The starting design is a 65-residue, three-helix minibinder modelled against odorant binding protein 5 from Grapholitini moths.

Target sequence: MSFNNFVVFIAVCLSYSVQADSVANMKMKYLQYMLTCAEQHSVATTDLKEVTQQKMLKDDNVKCMFACVFKMTGMTDDEGNLSVEGIKQVTELVYANNPEKKAMSEDFIKACKHVNDEELTGEKKECQRAALIFKCSVENSASR

Starting binder: MFEEFVEKIKSMNLSEEELIRLFDELEEEIENGKPVGDVVGDPEIYEVLKIFLEIFQLFFPFLAQ

Backbone model:
């Protein structure tokens, strides 16, 4: 009796977290990362509103915040370079066995992997690369 | 500012299903420009959520709908 209830509880928890809400779960993690990184890098809500309007990262603290979020989501590796493996893993986690979304992620990688080859100078190169990644991501947003 | 946002979200005690509905409604407003009402009951929190979800579409173009 108690073993059946325990097994059913475990199976329900696993199914619920995997099947029902992969997209919502990713959005929740994303919100948590945005809040954490915004606080860590002293980014205000008004700075983020400017990002939605200008569609670019201008200030160093905002660039570093986005580097933090890219890294926590797995889109970049520990050096702040775009991670092919990370993008594929995030896509499969959110959209398991979805050929259309897999193709979209491969198109994104093809379009944006070149940011890893950019020669960056000066301080906070990971933050500068995050701005290049975000710029490329904006250029590859399907909006129409 | 974000500390107040976190406290407000926790106080709403939203279930996972309610959060999914909220995200879908906010994204519909972002995409279509059609307000779906203030389901959060706090205009400032509503605007912050919209900002984050707008950025999500730019941040993850390969995951966006």
């Amino acid at each position: 009796m108690s073993f059946n209830n325990f097994v059913v509880f475990i199976a329900v928890c696993l199914s619920y977290s995997v099947q029902a809400d992969s997209v919502a779960n990713m959005k929740m993690k994303y919100l948590q990362y945005m809040l954490t990184c915004a606080e860590q890098h002293s980014v205000a809500t008004t700075d983020l509103k400017e990002v939605t309007q200008q569609k670019m990262l201008k200030d160093d603290n905002v660039k570093c915040m986005f580097a933090c979020v890219f890294k926590m989501t797995g889109m970049t590796d520990d050096e702040g370079n775009l991670s092919v493996e990370g993008i594929k893993q995030v896509t499969e986690l959110v959209y398991a066995n979805n050929p259309e979304k897999k193709a979209m992620s491969e198109d994104f990688i093809k379009a944006c992997k070149h940011v890893n080859d950019e020669e960056l100078t000066g301080e906070k190169k990971e933050c500068q690369r995050a701005a290049l990644i975000f710029k490329c991501s904006v250029e590859n947003s399907a909006s129409r | 500012m974000f500390e107040e946002f976190v406290e407000k979200i926790k106080s709403m005690n939203l279930s996972e299903e309610e959060l999914i509905r909220l995200f879908d409604e906010l994204e519909e407003e972002i995409e279509n420009g059609k307000p779906v009402g203030d389901v959060v009951g706090d205009p400032e929190i509503y605007e912050v959520l919209k900002i984050f979800l707008e950025i999500f579409q730019l941040f993850f173009p390969f995951l966006a709908q």

The binder's first helix rests on target Leu35, and its second lies against target Met28, with binder Glu27 forming a salt bridge to target Lys27. The third helix and the tail beyond it spread hydrophobic side chains over target residues including Met34, Leu48, Phe66, Met75 and Phe108.

Structures and outcomes alike are computed, with no assay behind them. Each trial modifies the parent sequence, meaning the best design so far, and is compared with it.

## Trial 1: Phe56Leu

Phe56Leu leaves computed binding about level, so the parent sequence stays. Leucine still lies against target Lys27 and Tyr30, although a backbone hydrogen bond to Tyr30 goes. The ring appears dispensable in this setting.

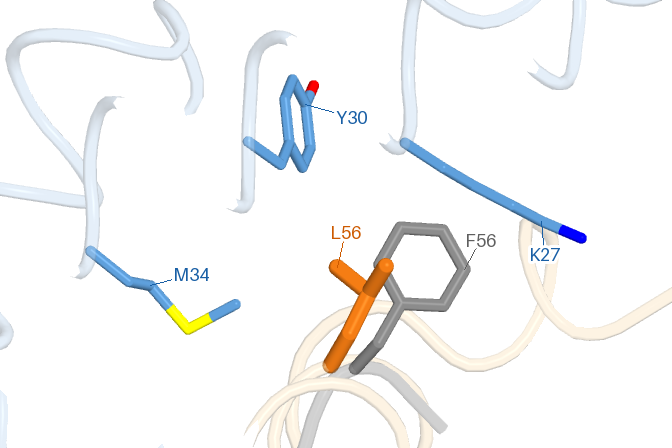
Phe56Leu, with the old side chain gray, the new one orange, and target Lys27, Tyr30 and Met34 blue. Dashes in these pictures mark polar contacts in a single prediction; some don't hold up in repeat predictions, and the text doesn't count them.

## Trial 2: Phe2Leu, Leu19Tyr, Phe56Val

Together, Phe2Leu, Leu19Tyr and Phe56Val come out behind in the prediction. Binder position 2 trades target Ala38 for Thr45, and position 19 stays on target Met28. Valine at 56 loses target Lys27 and Tyr30 and only grazes Met34. It may be too short where leucine sufficed, but its effect is not isolated.

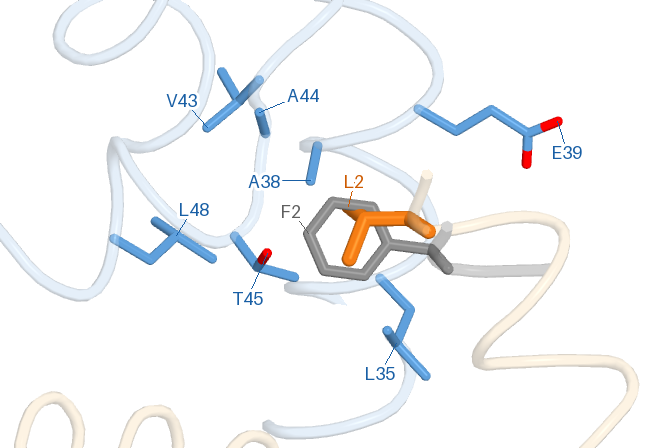
Phe2Leu beside target Leu35, Ala38 and Thr45.

## Trial 3: Leu58Lys

With Leu58Lys, computed binding goes down. Leucine covered target Phe134 and Val138, whereas lysine makes only a backbone hydrogen bond to target Ser141. Neighbouring binder Phe59 also loses target Phe66 and Val69, so in this background the lost hydrophobic packing seems to go uncompensated.

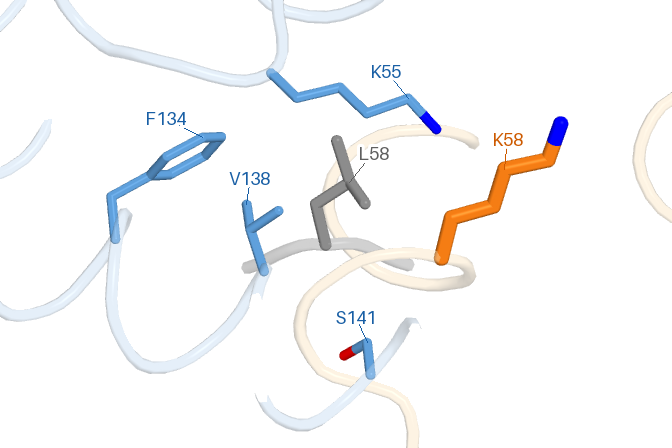
Leu58Lys near target Phe134, Val138 and Ser141.

## Trial 4: Ile55Leu

The calculation is essentially indifferent to Ile55Leu, which is not kept. Leucine gives up target Met34 but retains Leu48, Val51, Thr52 and Phe66, suggesting that either isomer can fill this largely nonpolar patch.

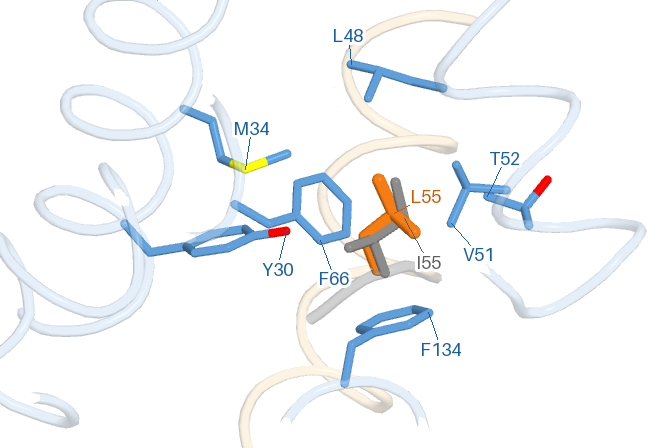
Ile55Leu among target Met34, Leu48, Val51, Thr52 and Phe66.

## Trial 5: Phe52Val, Phe59Ala, Ala64Phe

The combination of Phe52Val, Phe59Ala and Ala64Phe is favored by the calculation and becomes the parent sequence. Valine at 52 keeps target Leu31 and Met34 but lets go of Leu35 and Leu48. Alanine at 59 leaves the cluster around target Phe66 and Phe70 and touches Phe134. Meanwhile, the new ring at 64 reaches target Val23, Lys27 and Tyr30, and binder Phe56 gains target Leu31 and Met34. Moving bulk from helix to tail may improve the fit, though no single replacement can take the credit.

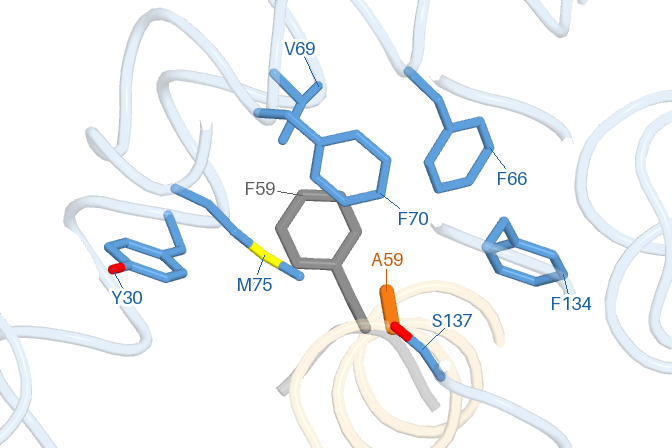
Phe59Ala with target Phe66, Val69, Phe70, Met75 and Phe134.

## Trial 6: Leu58Lys

On the new parent sequence, Leu58Lys raises computed binding and is carried forward. Lysine again gives up target Phe134 and Val138, but now hydrogen-bonds to the backbone of target Thr52. The binder's first two residues also gain backbone hydrogen bonds to target Glu39. The reversal from trial 3 shows that context matters: perhaps the slimmer helix lets lysine reach a better partner.

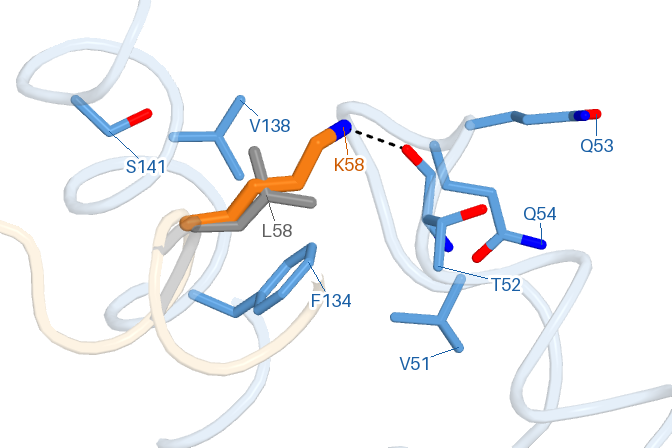
Leu58Lys with target Thr52, Phe134 and Val138.

## Trial 7: Glu16Arg, Val48Gln, Gln65His

Glu16Arg, Val48Gln and Gln65His send computed binding sharply down. Arginine removes a like-charge pairing with target Asp21 but forms no salt bridge, and glutamine at 48 only brushes target Thr45. Histidine keeps the backbone bond to target Lys101 while losing Ser141 and Ala142. The binder's N-terminal bonds to target Glu39 also vanish, so loosening at both ends may contribute.

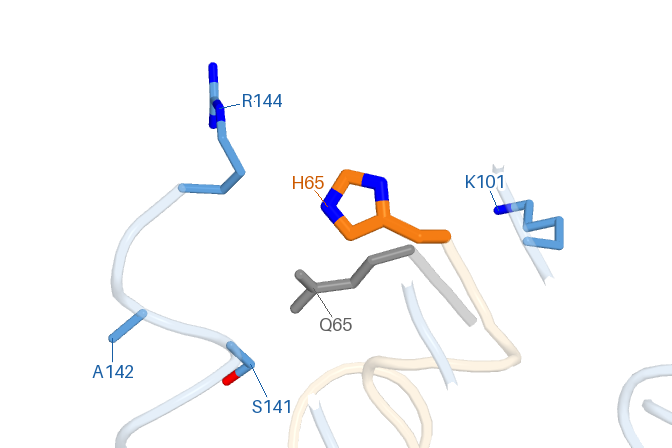
Gln65His near target Lys101, Ser141 and Ala142.

## Trial 8: Phe62Tyr

Phe62Tyr roughly ties in the prediction, and the parent sequence stands. The ring still sits against target Met75, Ile87, Ser105 and Phe108, losing Met104. The added hydroxyl seems tolerated without offering anything.

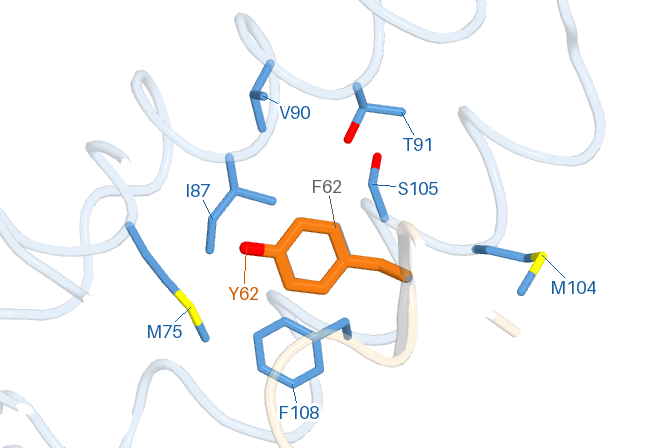
Phe62Tyr among target Met75, Ile87, Met104, Ser105 and Phe108.

## Trial 9: Glu3Lys, Glu16Lys, Ile51Asn

The set Glu3Lys, Glu16Lys and Ile51Asn is strongly disfavored by the calculation. The lysines remove like charges near target Glu39 and Asp21, yet neither finds a steady partner. Asparagine touches target Thr52 in place of isoleucine's Leu48 and Lys49, and the whole binder shifts. Losing that hydrophobic support is a plausible cause, though it cannot be separated from the charge changes.

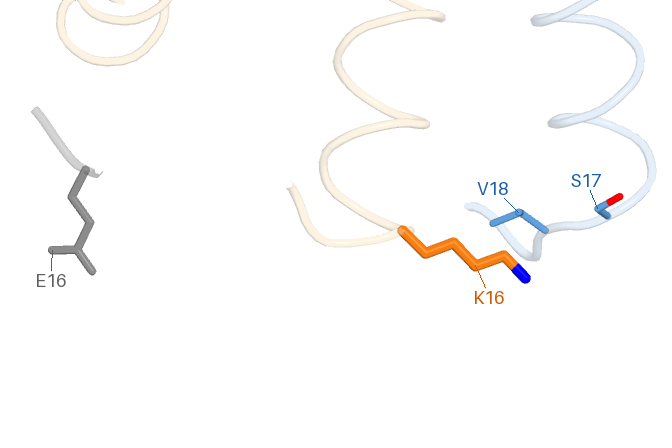
Glu16Lys near target Ser17 and Val18, with the old binder laid onto the new pose.

## Trial 10: Leu53Met, Ile55Met, Ala59Val

Computed binding falls with Leu53Met, Ile55Met and Ala59Val. Methionine at 53 reaches target Lys27, methionine at 55 loses target Val51, and valine adds target Phe66 and Phe70. Farther away, the N-terminal bonds to target Glu39 disappear. Extra bulk on the third helix may gain local contacts at the expense of the overall seating.

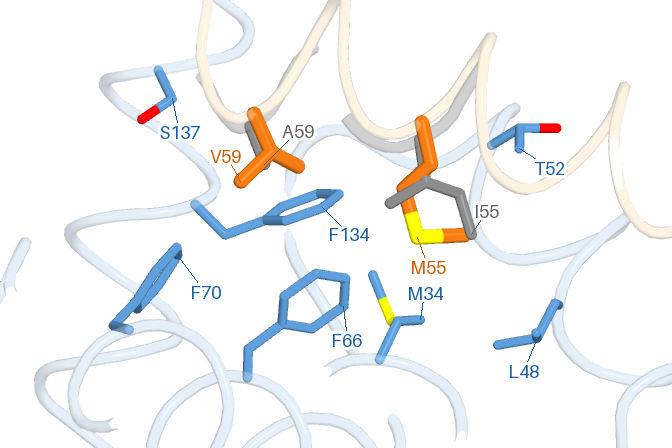
Ile55Met and Ala59Val with target Met34, Leu48, Phe66, Phe70 and Phe134.

## Trial 11: Phe2Met, Glu3Lys, Gly41Asp

Phe2Met, Glu3Lys and Gly41Asp come out ahead in the prediction, and all are kept. Methionine preserves the ring's contacts except target Leu48. Lysine lies against target Glu39 and makes a backbone hydrogen bond to it, where glutamate had placed a like charge. Aspartate at 41 has no lasting contact. Relieved repulsion is a reasonable explanation, although Glu3Lys did not rescue trial 9.

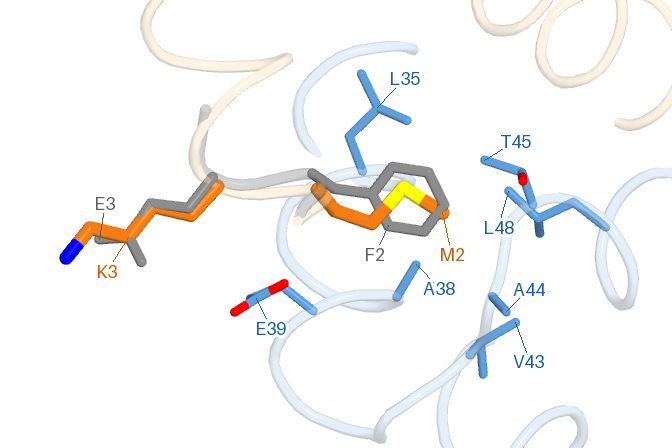
Phe2Met and Glu3Lys beside target Leu35, Ala38, Glu39 and Thr45.

## Trial 12: Lys3Arg, Gln57Glu, Ala59Tyr

The calculation disfavors Lys3Arg, Gln57Glu and Ala59Tyr together. Arginine does form a salt bridge with target Glu39, while position 57 loses a faint touch on target Ser141. Tyrosine lies against target Phe134, Ser137 and Val138 but lacks alanine's backbone bond to Ser137, and binder Ile55 comes away from target Leu48. Bulk at 59 is again a suspect.

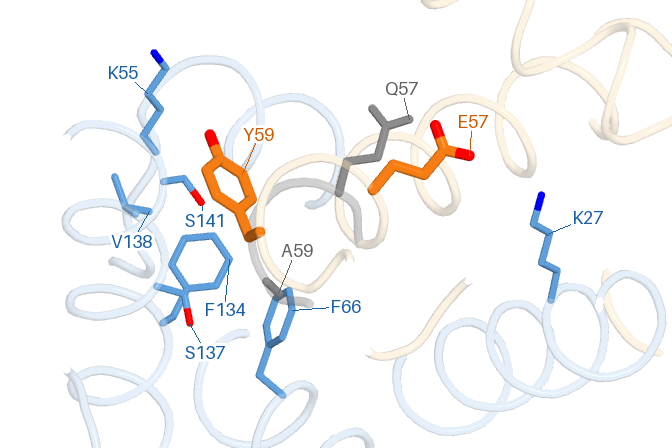
Ala59Tyr and Gln57Glu near target Phe134, Ser137, Val138 and Ser141.

## Trial 13: Met1Asn, Val6Ile, Glu18Gln, Phe62Tyr

With Met1Asn, Val6Ile, Glu18Gln and Phe62Tyr, computed binding goes up, giving a new parent sequence. Position 1 loses its backbone bond to target Glu39, but the larger isoleucine spans target Leu35 and Glu39, and binder Phe5 gains target Leu35 and Thr45. Glutamine at 18 has no steady partner, and tyrosine behaves as in trial 8. Since tyrosine alone was neutral there, repacking of the first helix is the likelier contributor.

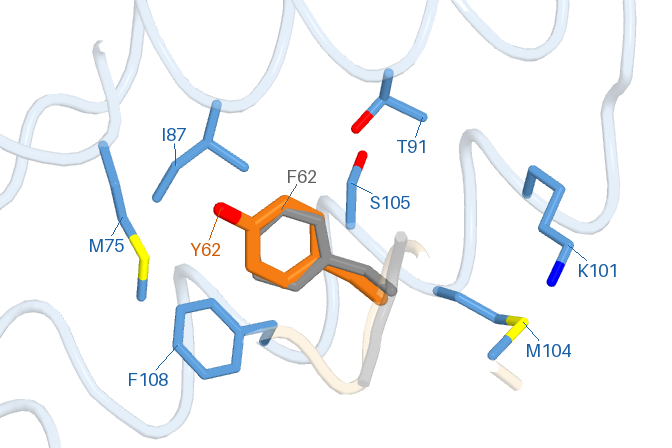
Phe62Tyr with target Met75, Ile87, Ser105 and Phe108.

## Trial 14: Lys58Pro

Lys58Pro comes out behind in the prediction. Contact with target Thr52 is lost, and proline only skims target Ser137, Val138 and Ser141. Lacking an amide hydrogen, it may also strain the helix.

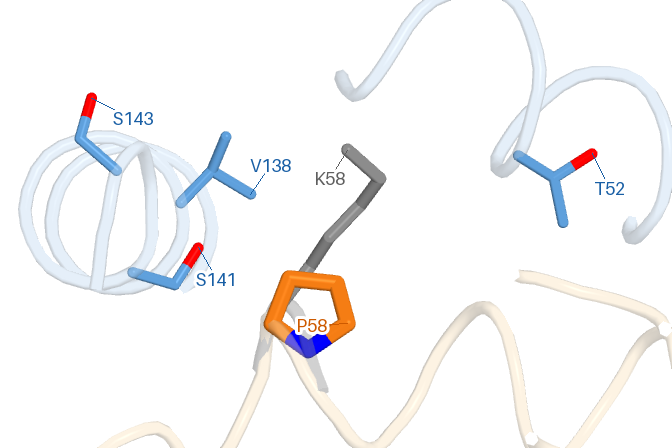
Lys58Pro near target Thr52, Val138 and Ser141.

## Trial 15: Leu53Val

Leu53Val is favored by the calculation and joins the parent sequence. Neither side chain steadily touches the target, and the only gain is binder Tyr62 meeting target Met104. The contacts do not really explain this result.

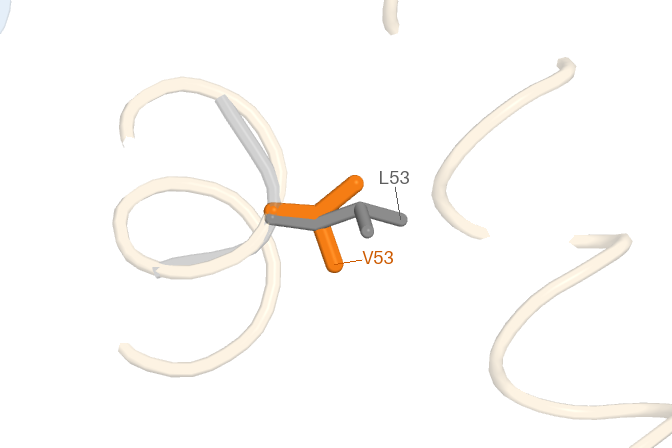
Leu53Val, with no target residue close enough to draw.

## Trial 16: Glu27Met, Ile51Gln, Lys58Arg, Pro61Phe

Glu27Met, Ile51Gln, Lys58Arg and Pro61Phe land far behind in the prediction. Methionine forfeits the salt bridge to target Lys27, although binder Asp24 takes it over. Glutamine retains target Leu48 and Lys49, arginine bonds to the backbone of target Thr52 and Gln54, and phenylalanine keeps proline's partners. These contacts hardly account for the drop; burying a polar group at 51 or losing proline's rigidity might.

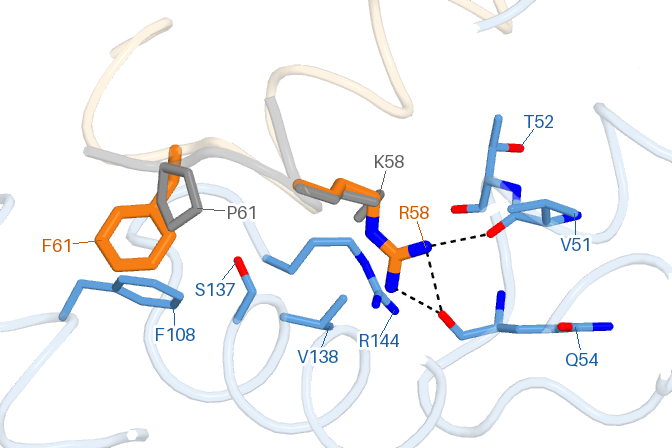
Lys58Arg and Pro61Phe with target Thr52, Gln54, Phe108, Ser137 and Val138.

## The resulting design

The best design is that of trial 15, with predicted binding far above the start and a confidently modelled interface.

Final binder: NMKEFIEKIKSMNLSEEQLIRLFDELEEEIENGKPVGDVVDDPEIYEVLKIVVEIFQKAFPYLFQ

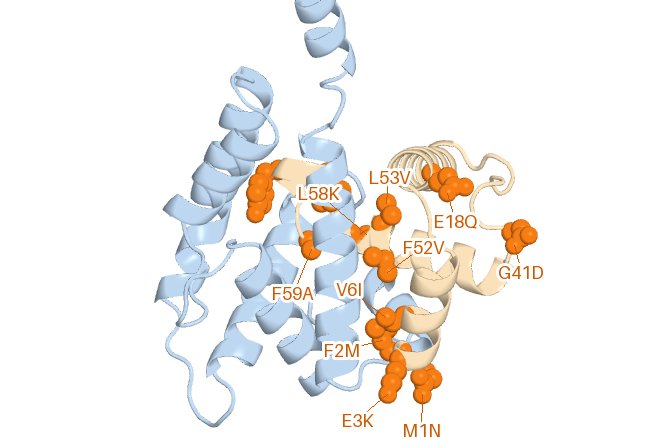
The final complex, with the target pale blue, the binder pale orange and side chains that differ from the start as orange spheres.

The predictions favor a mainly hydrophobic interface carried by the third helix and tail. Binder Ile51 lies on target Leu48 and Lys49, and isoleucine or leucine at 55 reaches target Phe66. Binder Phe56, Phe60, Leu63 and Phe64 gather around target Tyr30, while binder Pro61 and either phenylalanine or tyrosine at 62 meet target Phe108. Small residues at 52 and 59 are favored in combination with the ring at 64, and in that setting so is lysine at 58, beside target Thr52.

On the other helices, the favored design keeps nonpolar side chains at 2, 5 and 6 against the target's stretch from Leu35 to Thr45, and at 19 and 23 against target Met28. It retains binder Glu27 opposite target Lys27 and drops the acid at position 3, near target Glu39.

The calculation argues directly against proline at 58. More tentatively, since these replacements came only in groups, it argues against polar residues at 51, positive charge at 16, valine at 56 and renewed bulk at 59.